Side-chain replacements in a miniprotein binder for dynactin subunit 5

The target was dynactin subunit 5 from Agaricomycotina.

Target sequence: MEPPIFYSKAEFIETDTGNKVSRRATIAGPQNIILGGKTIISSGAIIRGDLRRTGPGHAVVISLGRYCLVGEGCVMRPPYKTYRGNFNYYPMKIGEHVHIGTNTVVEAATIGNHVEIGKNCVIGKFTIIKDCAKIADNTIIPPNTVIPALSLFAGSPGRFIEDLPESTQEIVEAQTKQYYTRFQPLDR

Starting binder sequence: QENGLSPEALKKEYEQMQKTFKEENEIFANPEKQKEYGFMITPEEFQEYVEEEKAMRKGYREELKALQ

All structures and binding outcomes here were computed by a prediction model, and none was measured experimentally.

1. Changing phenylalanine 28 to tryptophan, in the binder's first helix, made predicted binding much weaker. Phe28 had rested against the target's Pro143, a typical pairing of an aromatic face with a proline ring. The mutant could not be placed reliably on the target, perhaps because the larger indole did not fit there.

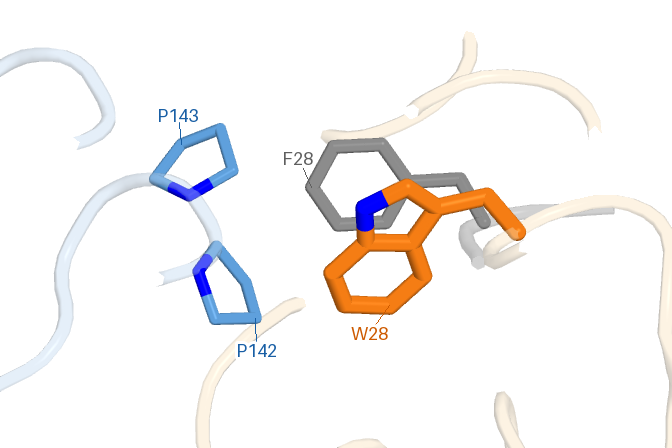
Phenylalanine 28 to tryptophan beside target Pro142 and Pro143, with the old side chain gray, the new one orange and target residues blue. These views use one predicted model apiece and draw its polar contacts as dashes; the text counts only contacts that most of the models share.

2. Replacing threonine 20 with isoleucine, also in the first helix, left predicted binding essentially unchanged. Thr20 had touched the target's Val122, and the more hydrophobic isoleucine reached Val105 as well. However, binder Glu13 lost contact with target Ile46, and binder Gln16 with target Val75, which may have offset the gain. The starting design remained the baseline.

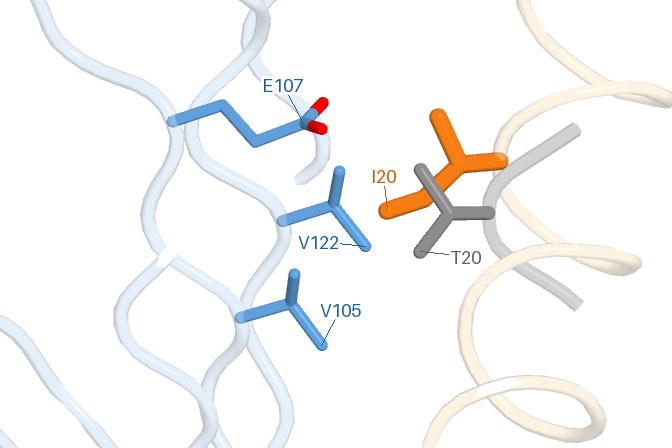
Threonine 20 to isoleucine, with target Val105, Glu107 and Val122.

3. Methionine 56 to alanine and glutamate 63 to glutamine, both in the third helix, together had a strongly negative predicted effect. Met56 had lain against the target's Tyr80 and Phe87, while Glu63 had formed a salt bridge with target Arg48, despite the like charge of nearby Asp50. No dependable complex emerged, and either the lost bulk or the lost charge could have been responsible.

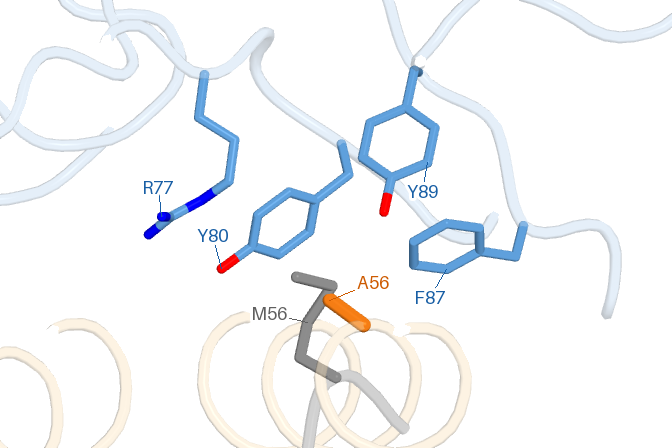
Methionine 56 to alanine, with target Arg77, Tyr80, Phe87 and Tyr89.

4. With glutamate 52 changed to lysine in the third helix, predicted binding was far weaker. Glu52 had contacted the target's Tyr80, Lys81 and Thr82, hydrogen bonded to the Thr82 backbone and formed a salt bridge with Lys125. The mutant's position was uncertain, but reversing the charge probably turned attraction to Lys125 into repulsion.

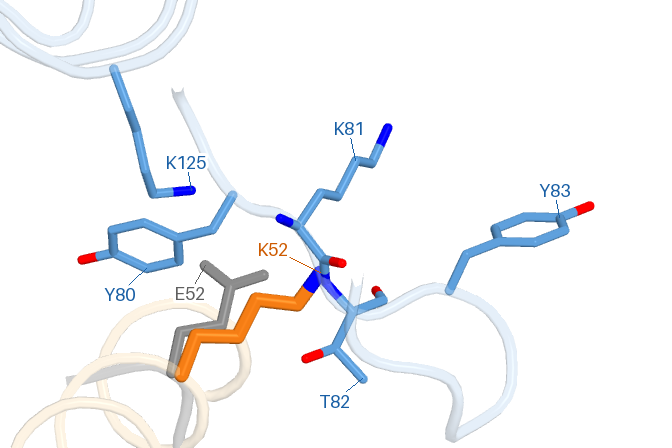
Glutamate 52 to lysine, laid onto the earlier design's pose, with target Tyr80, Lys81, Thr82 and Lys125.

5. Isoleucine 27 to valine, in the first helix, gave weaker predicted binding. Isoleucine had spanned the target's Ile140, Pro142 and Pro157, whereas valine, a carbon shorter, reached only Pro157. Binder Tyr60 gained packing against target Arg77, but this apparently did not make up for the poorer coverage of the hydrophobic patch.

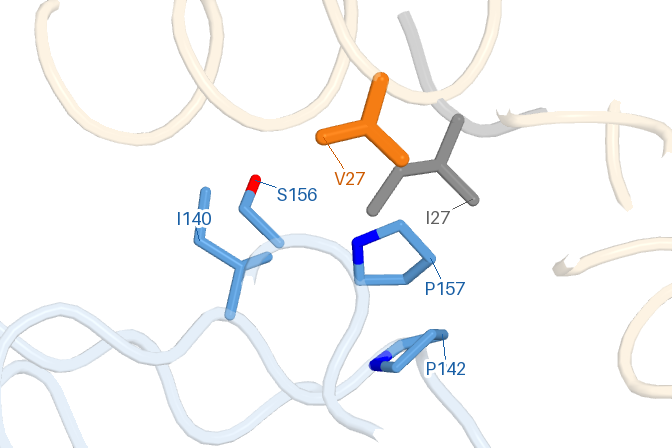
Isoleucine 27 to valine, with target Ile140, Pro142 and Pro157.

6. The predicted effect of asparagine 3 to valine, in the binder's opening loop, was negative. Asn3 had hydrogen bonded to the backbone of the target's Ser22 and Ala25, touched Arg23 and Ile27, and paired its own backbone with that of Ile27. A valine side chain cannot form hydrogen bonds, which may explain why the model found no convincing placement.

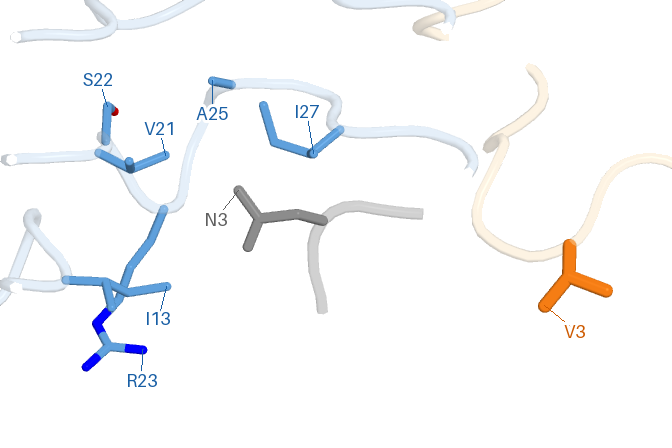
Asparagine 3 to valine, laid onto the earlier design's pose, with target Ser22, Arg23, Ala25 and Ile27.

7. This mutant combined leucine 5 to methionine, alanine 9 to serine, phenylalanine 28 to leucine and glutamate 63 to lysine, and its predicted binding was much weaker. In the baseline, Leu5 in the opening loop and Glu63 both met target Arg48, while Ala9 in the first helix met Thr26 and Phe28 met Pro143. The mutant had no trustworthy bound structure. A positive charge facing Arg48 was a plausible cause, though the replacements could not be judged separately.

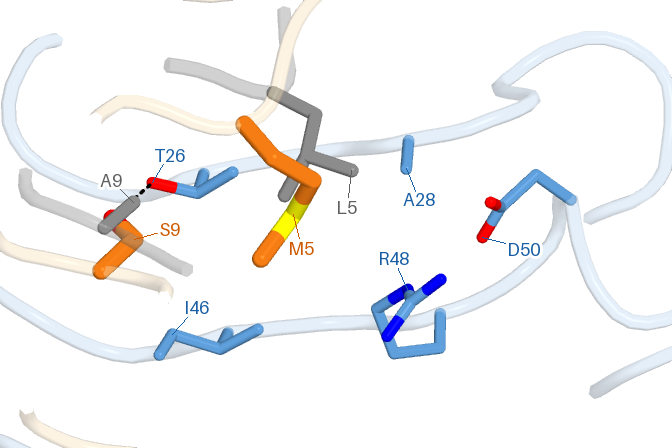
Leucine 5 to methionine and alanine 9 to serine, with target Thr26, Ile46 and Arg48.

8. Asparagine 3 to leucine, paired with methionine 17 to alanine, weakened predicted binding sharply. Like valine, leucine lacked the amide that had bonded to the target's backbone. Alanine in the first helix also removed the long side chain that had leaned on target Arg77. Both losses may have contributed, and the binding arrangement was left unresolved.

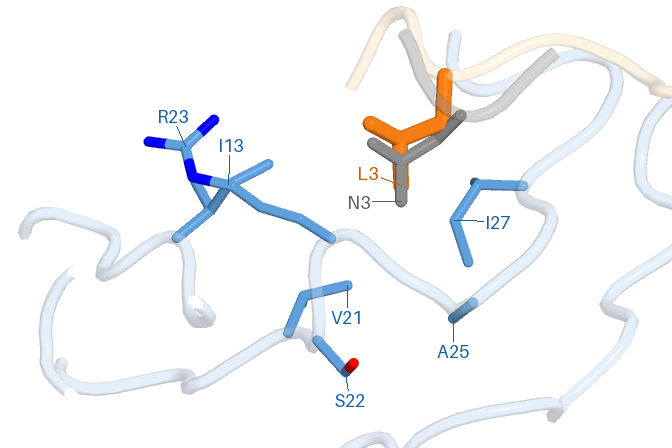
Asparagine 3 to leucine, with target Ser22, Arg23, Ala25 and Ile27.

9. Glutamate 2 to aspartate, leucine 10 to isoleucine, lysine 12 to arginine and glutamate 13 to methionine jointly had a large negative predicted effect. Glu2 had made no lasting contact, and in the first helix Leu10 and Lys12 had only grazed target Arg48 and Ile46, respectively. Glu13, by contrast, had lain against the target's Ile46 and Val75 and formed salt bridges with Arg48 and Arg77. Losing its charge was the likeliest, though unproven, reason that no reliable complex formed in the model.

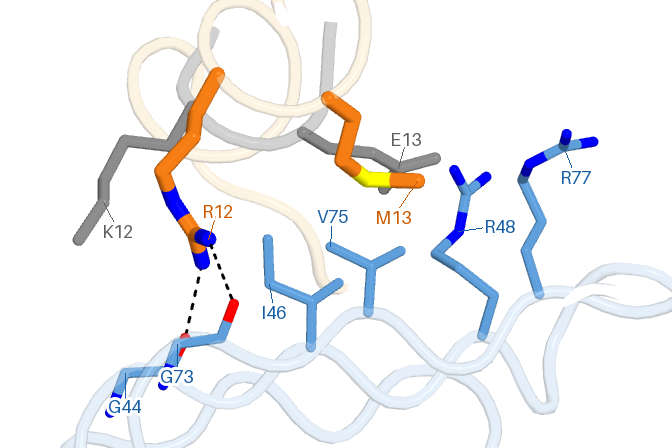
Glutamate 13 to methionine and lysine 12 to arginine, with target Ile46, Arg48, Val75 and Arg77.

10. Predicted binding fell steeply with tyrosine 37 to glutamate and methionine 56 to phenylalanine. Tyr37, in the second helix, had covered the target's Pro142 and Pro157, a nonpolar surface poorly suited to a carboxylate. At position 56, a rigid ring replaced the flexible chain beside target Tyr80 and Phe87. The mutant's placement was doubtful, and neither replacement could be blamed alone.

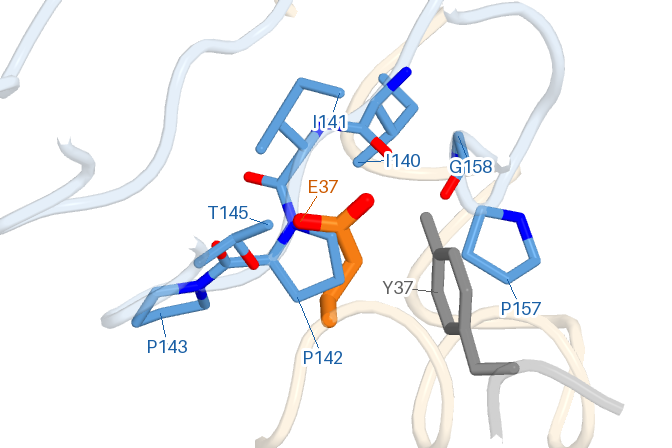
Tyrosine 37 to glutamate, laid onto the earlier design's pose, with target Pro142 and Pro157.

11. Tyrosine 60 to asparagine, in the third helix, made predicted binding far weaker. Tyr60 had hydrogen bonded to the target's Arg77. Asparagine is also polar but was probably too short to span that distance, and the model could not settle on a bound arrangement.

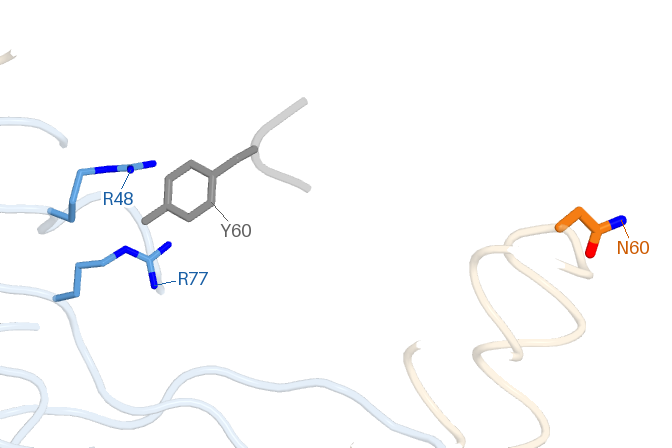
Tyrosine 60 to asparagine, laid onto the earlier design's pose, with target Arg48 and Arg77.

12. For leucine 5 to isoleucine with phenylalanine 28 to alanine, the predicted effect was strongly negative. The first replacement reshaped the side chain beside target Arg48, and the second removed the ring beside target Pro143. Without a credible complex, their shares were unclear, although the result fitted a preference for phenylalanine at position 28.

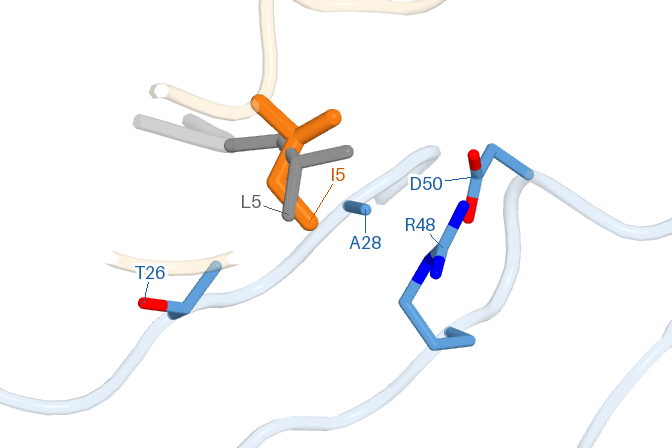
Leucine 5 to isoleucine, with target Thr26, Ala28, Arg48 and Asp50.

13. Threonine 20 to phenylalanine and phenylalanine 28 to valine produced weaker predicted binding. Phe20 kept target Val122 and added Ile140, but Val28 lost Pro143, which binder Tyr49 now touched. Binder Glu13 and Met17 also lost their packing against target Ile46 and Arg77, respectively. These losses seemingly outweighed both the new contacts and the separation of binder Glu24 from the like-charged target Glu107.

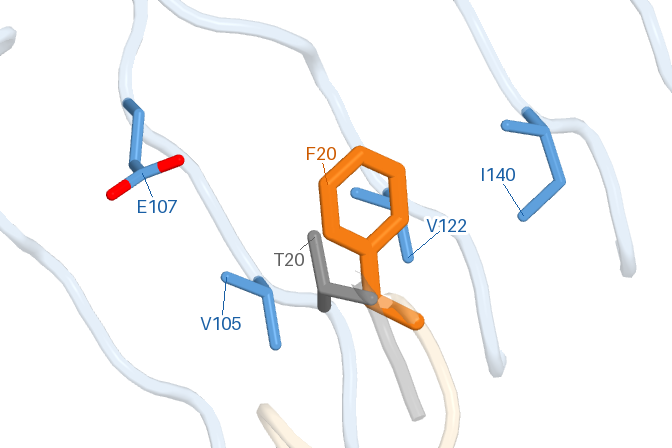
Threonine 20 to phenylalanine, with target Val105, Val122 and Ile140.

14. Changing phenylalanine 39 to tyrosine, in the loop after the second helix, made predicted binding stronger. Both rings lay against the target's Pro142, so the replacement preserved the aromatic contact while adding a hydroxyl. No new interaction appeared to explain the gain. This mutant became the baseline.

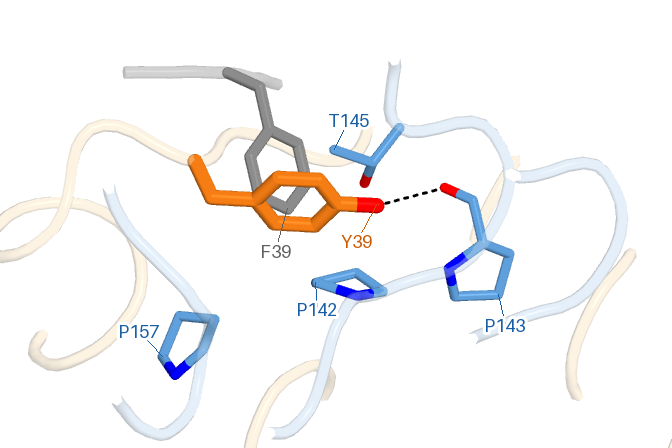
Phenylalanine 39 to tyrosine, with target Pro142, Pro143, Thr145 and Pro157.

15. Glutamate 13 to glycine and glutamate 24 to aspartate, both in the first helix, left predicted binding much weaker than that of the new baseline. Glycine removed the salt bridges to target Arg48 and Arg77, and it also tends to destabilize helices. Aspartate retained the negative charge that had sat near target Glu107. The mutant could not be positioned with confidence, and suspicion again fell mainly on the loss of Glu13.

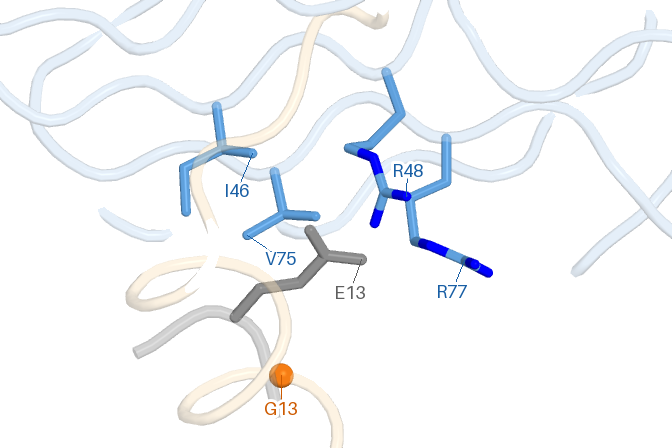
Glutamate 13 to glycine, laid onto the earlier design's pose, with target Ile46, Arg48, Val75 and Arg77.

16. Methionine 56 to phenylalanine, this time alone, had a negative predicted effect. The ring kept target Tyr80 but exchanged Phe87 for Arg77, and binder Tyr60 lost its hydrogen bond to that arginine. The added bulk may have displaced an interaction whose importance mutant 11 had already suggested.

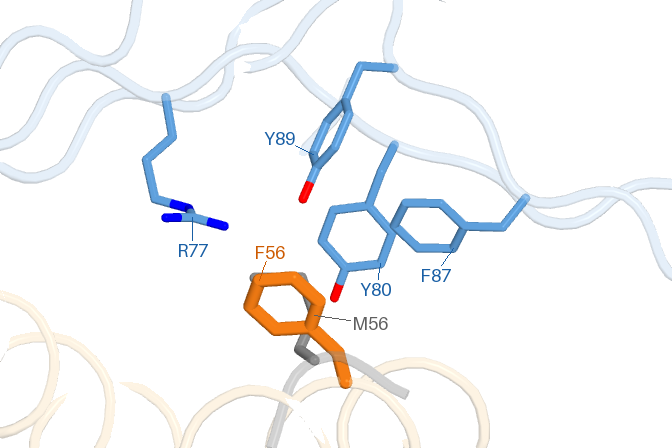
Methionine 56 to phenylalanine, with target Arg77, Tyr80 and Phe87.

17. With threonine 20 to isoleucine, glutamine 34 to methionine, methionine 40 to aspartate and glutamate 52 to aspartate, predicted binding was stronger. Ile20 again added target Val105 to Val122, while binder Gln16 again lost target Val75. In the second helix, Met34 reached the target's Pro142 and Pro157, where glutamine had made no stable contact. Loop position 40 stayed free of lasting contacts. Asp52 preserved the salt bridge to target Lys125 and the bond to the Thr82 backbone, and added a hydrogen bond to the Thr82 side chain. Binder Tyr39 also gained target Thr145, Pro157 and a hydrogen bond to the Gly158 backbone. Isoleucine 20 had made no clear difference earlier, so Met34 and Asp52 were plausible contributors, but neither was tested alone. All four replacements entered the baseline.

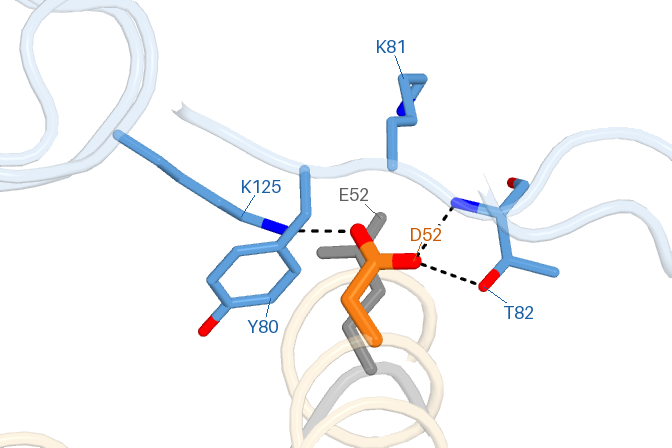
Glutamate 52 to aspartate, with target Tyr80, Lys81, Thr82 and Lys125.

18. Glutamate 53 to glutamine and glycine 59 to alanine, both in the third helix, had a positive predicted effect. Position 53 gave up a faint contact with target Tyr80, while Ala59 brushed target Phe87 and Tyr89, which glycine had not steadily touched. Binder Tyr49 gained contact with target Lys125, and binder Met17 lost target Val105. These small shifts did not clearly explain the result, though alanine may have steadied the helix. Both replacements were kept.

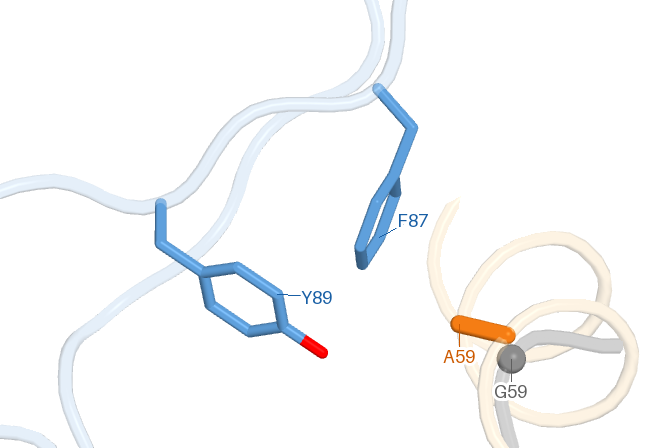
Glycine 59 to alanine, with target Phe87 and Tyr89.

Mutant 18 was the best design overall, with a confidently modelled interface and much stronger predicted binding than the start. It carried Ile20, Met34, Tyr39, Asp40, Asp52, Gln53 and Ala59.

Final binder sequence: QENGLSPEALKKEYEQMQKIFKEENEIFANPEKMKEYGYDITPEEFQEYVEDQKAMRKAYREELKALQ

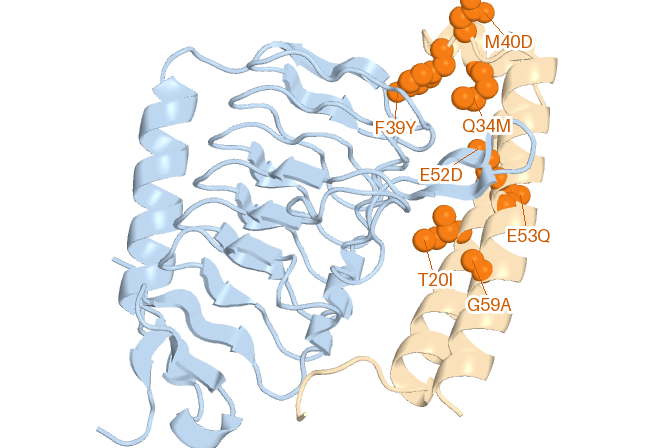
The final complex, with the target pale blue, the binder pale orange and the side chains that differ from the start as orange spheres.

The predictions favored acidic side chains facing the target's basic residues: Glu13 at Arg48 and Arg77, Glu63 at Arg48, and Asp52 or Glu52 at Lys125. The evidence was most direct for position 52, since the others were changed only in combinations. They also favored the binder's Asn3 for bonding to the target backbone, its long, polar Tyr60 near Arg77, and its flexible Met56 beside Tyr80.

Around the target's Pro142, Pro143 and Pro157, the preferred side chains were nonpolar or aromatic: Ile27, Phe28 and Tyr39, accompanied by Met34 and Tyr37. Position 20 tolerated isoleucine against the target's Val105 and Val122. The predictions argued against removing or reversing the paired charges, making position 3 hydrophobic, shortening positions 27 or 60, and placing bulkier rings at 28 or 56.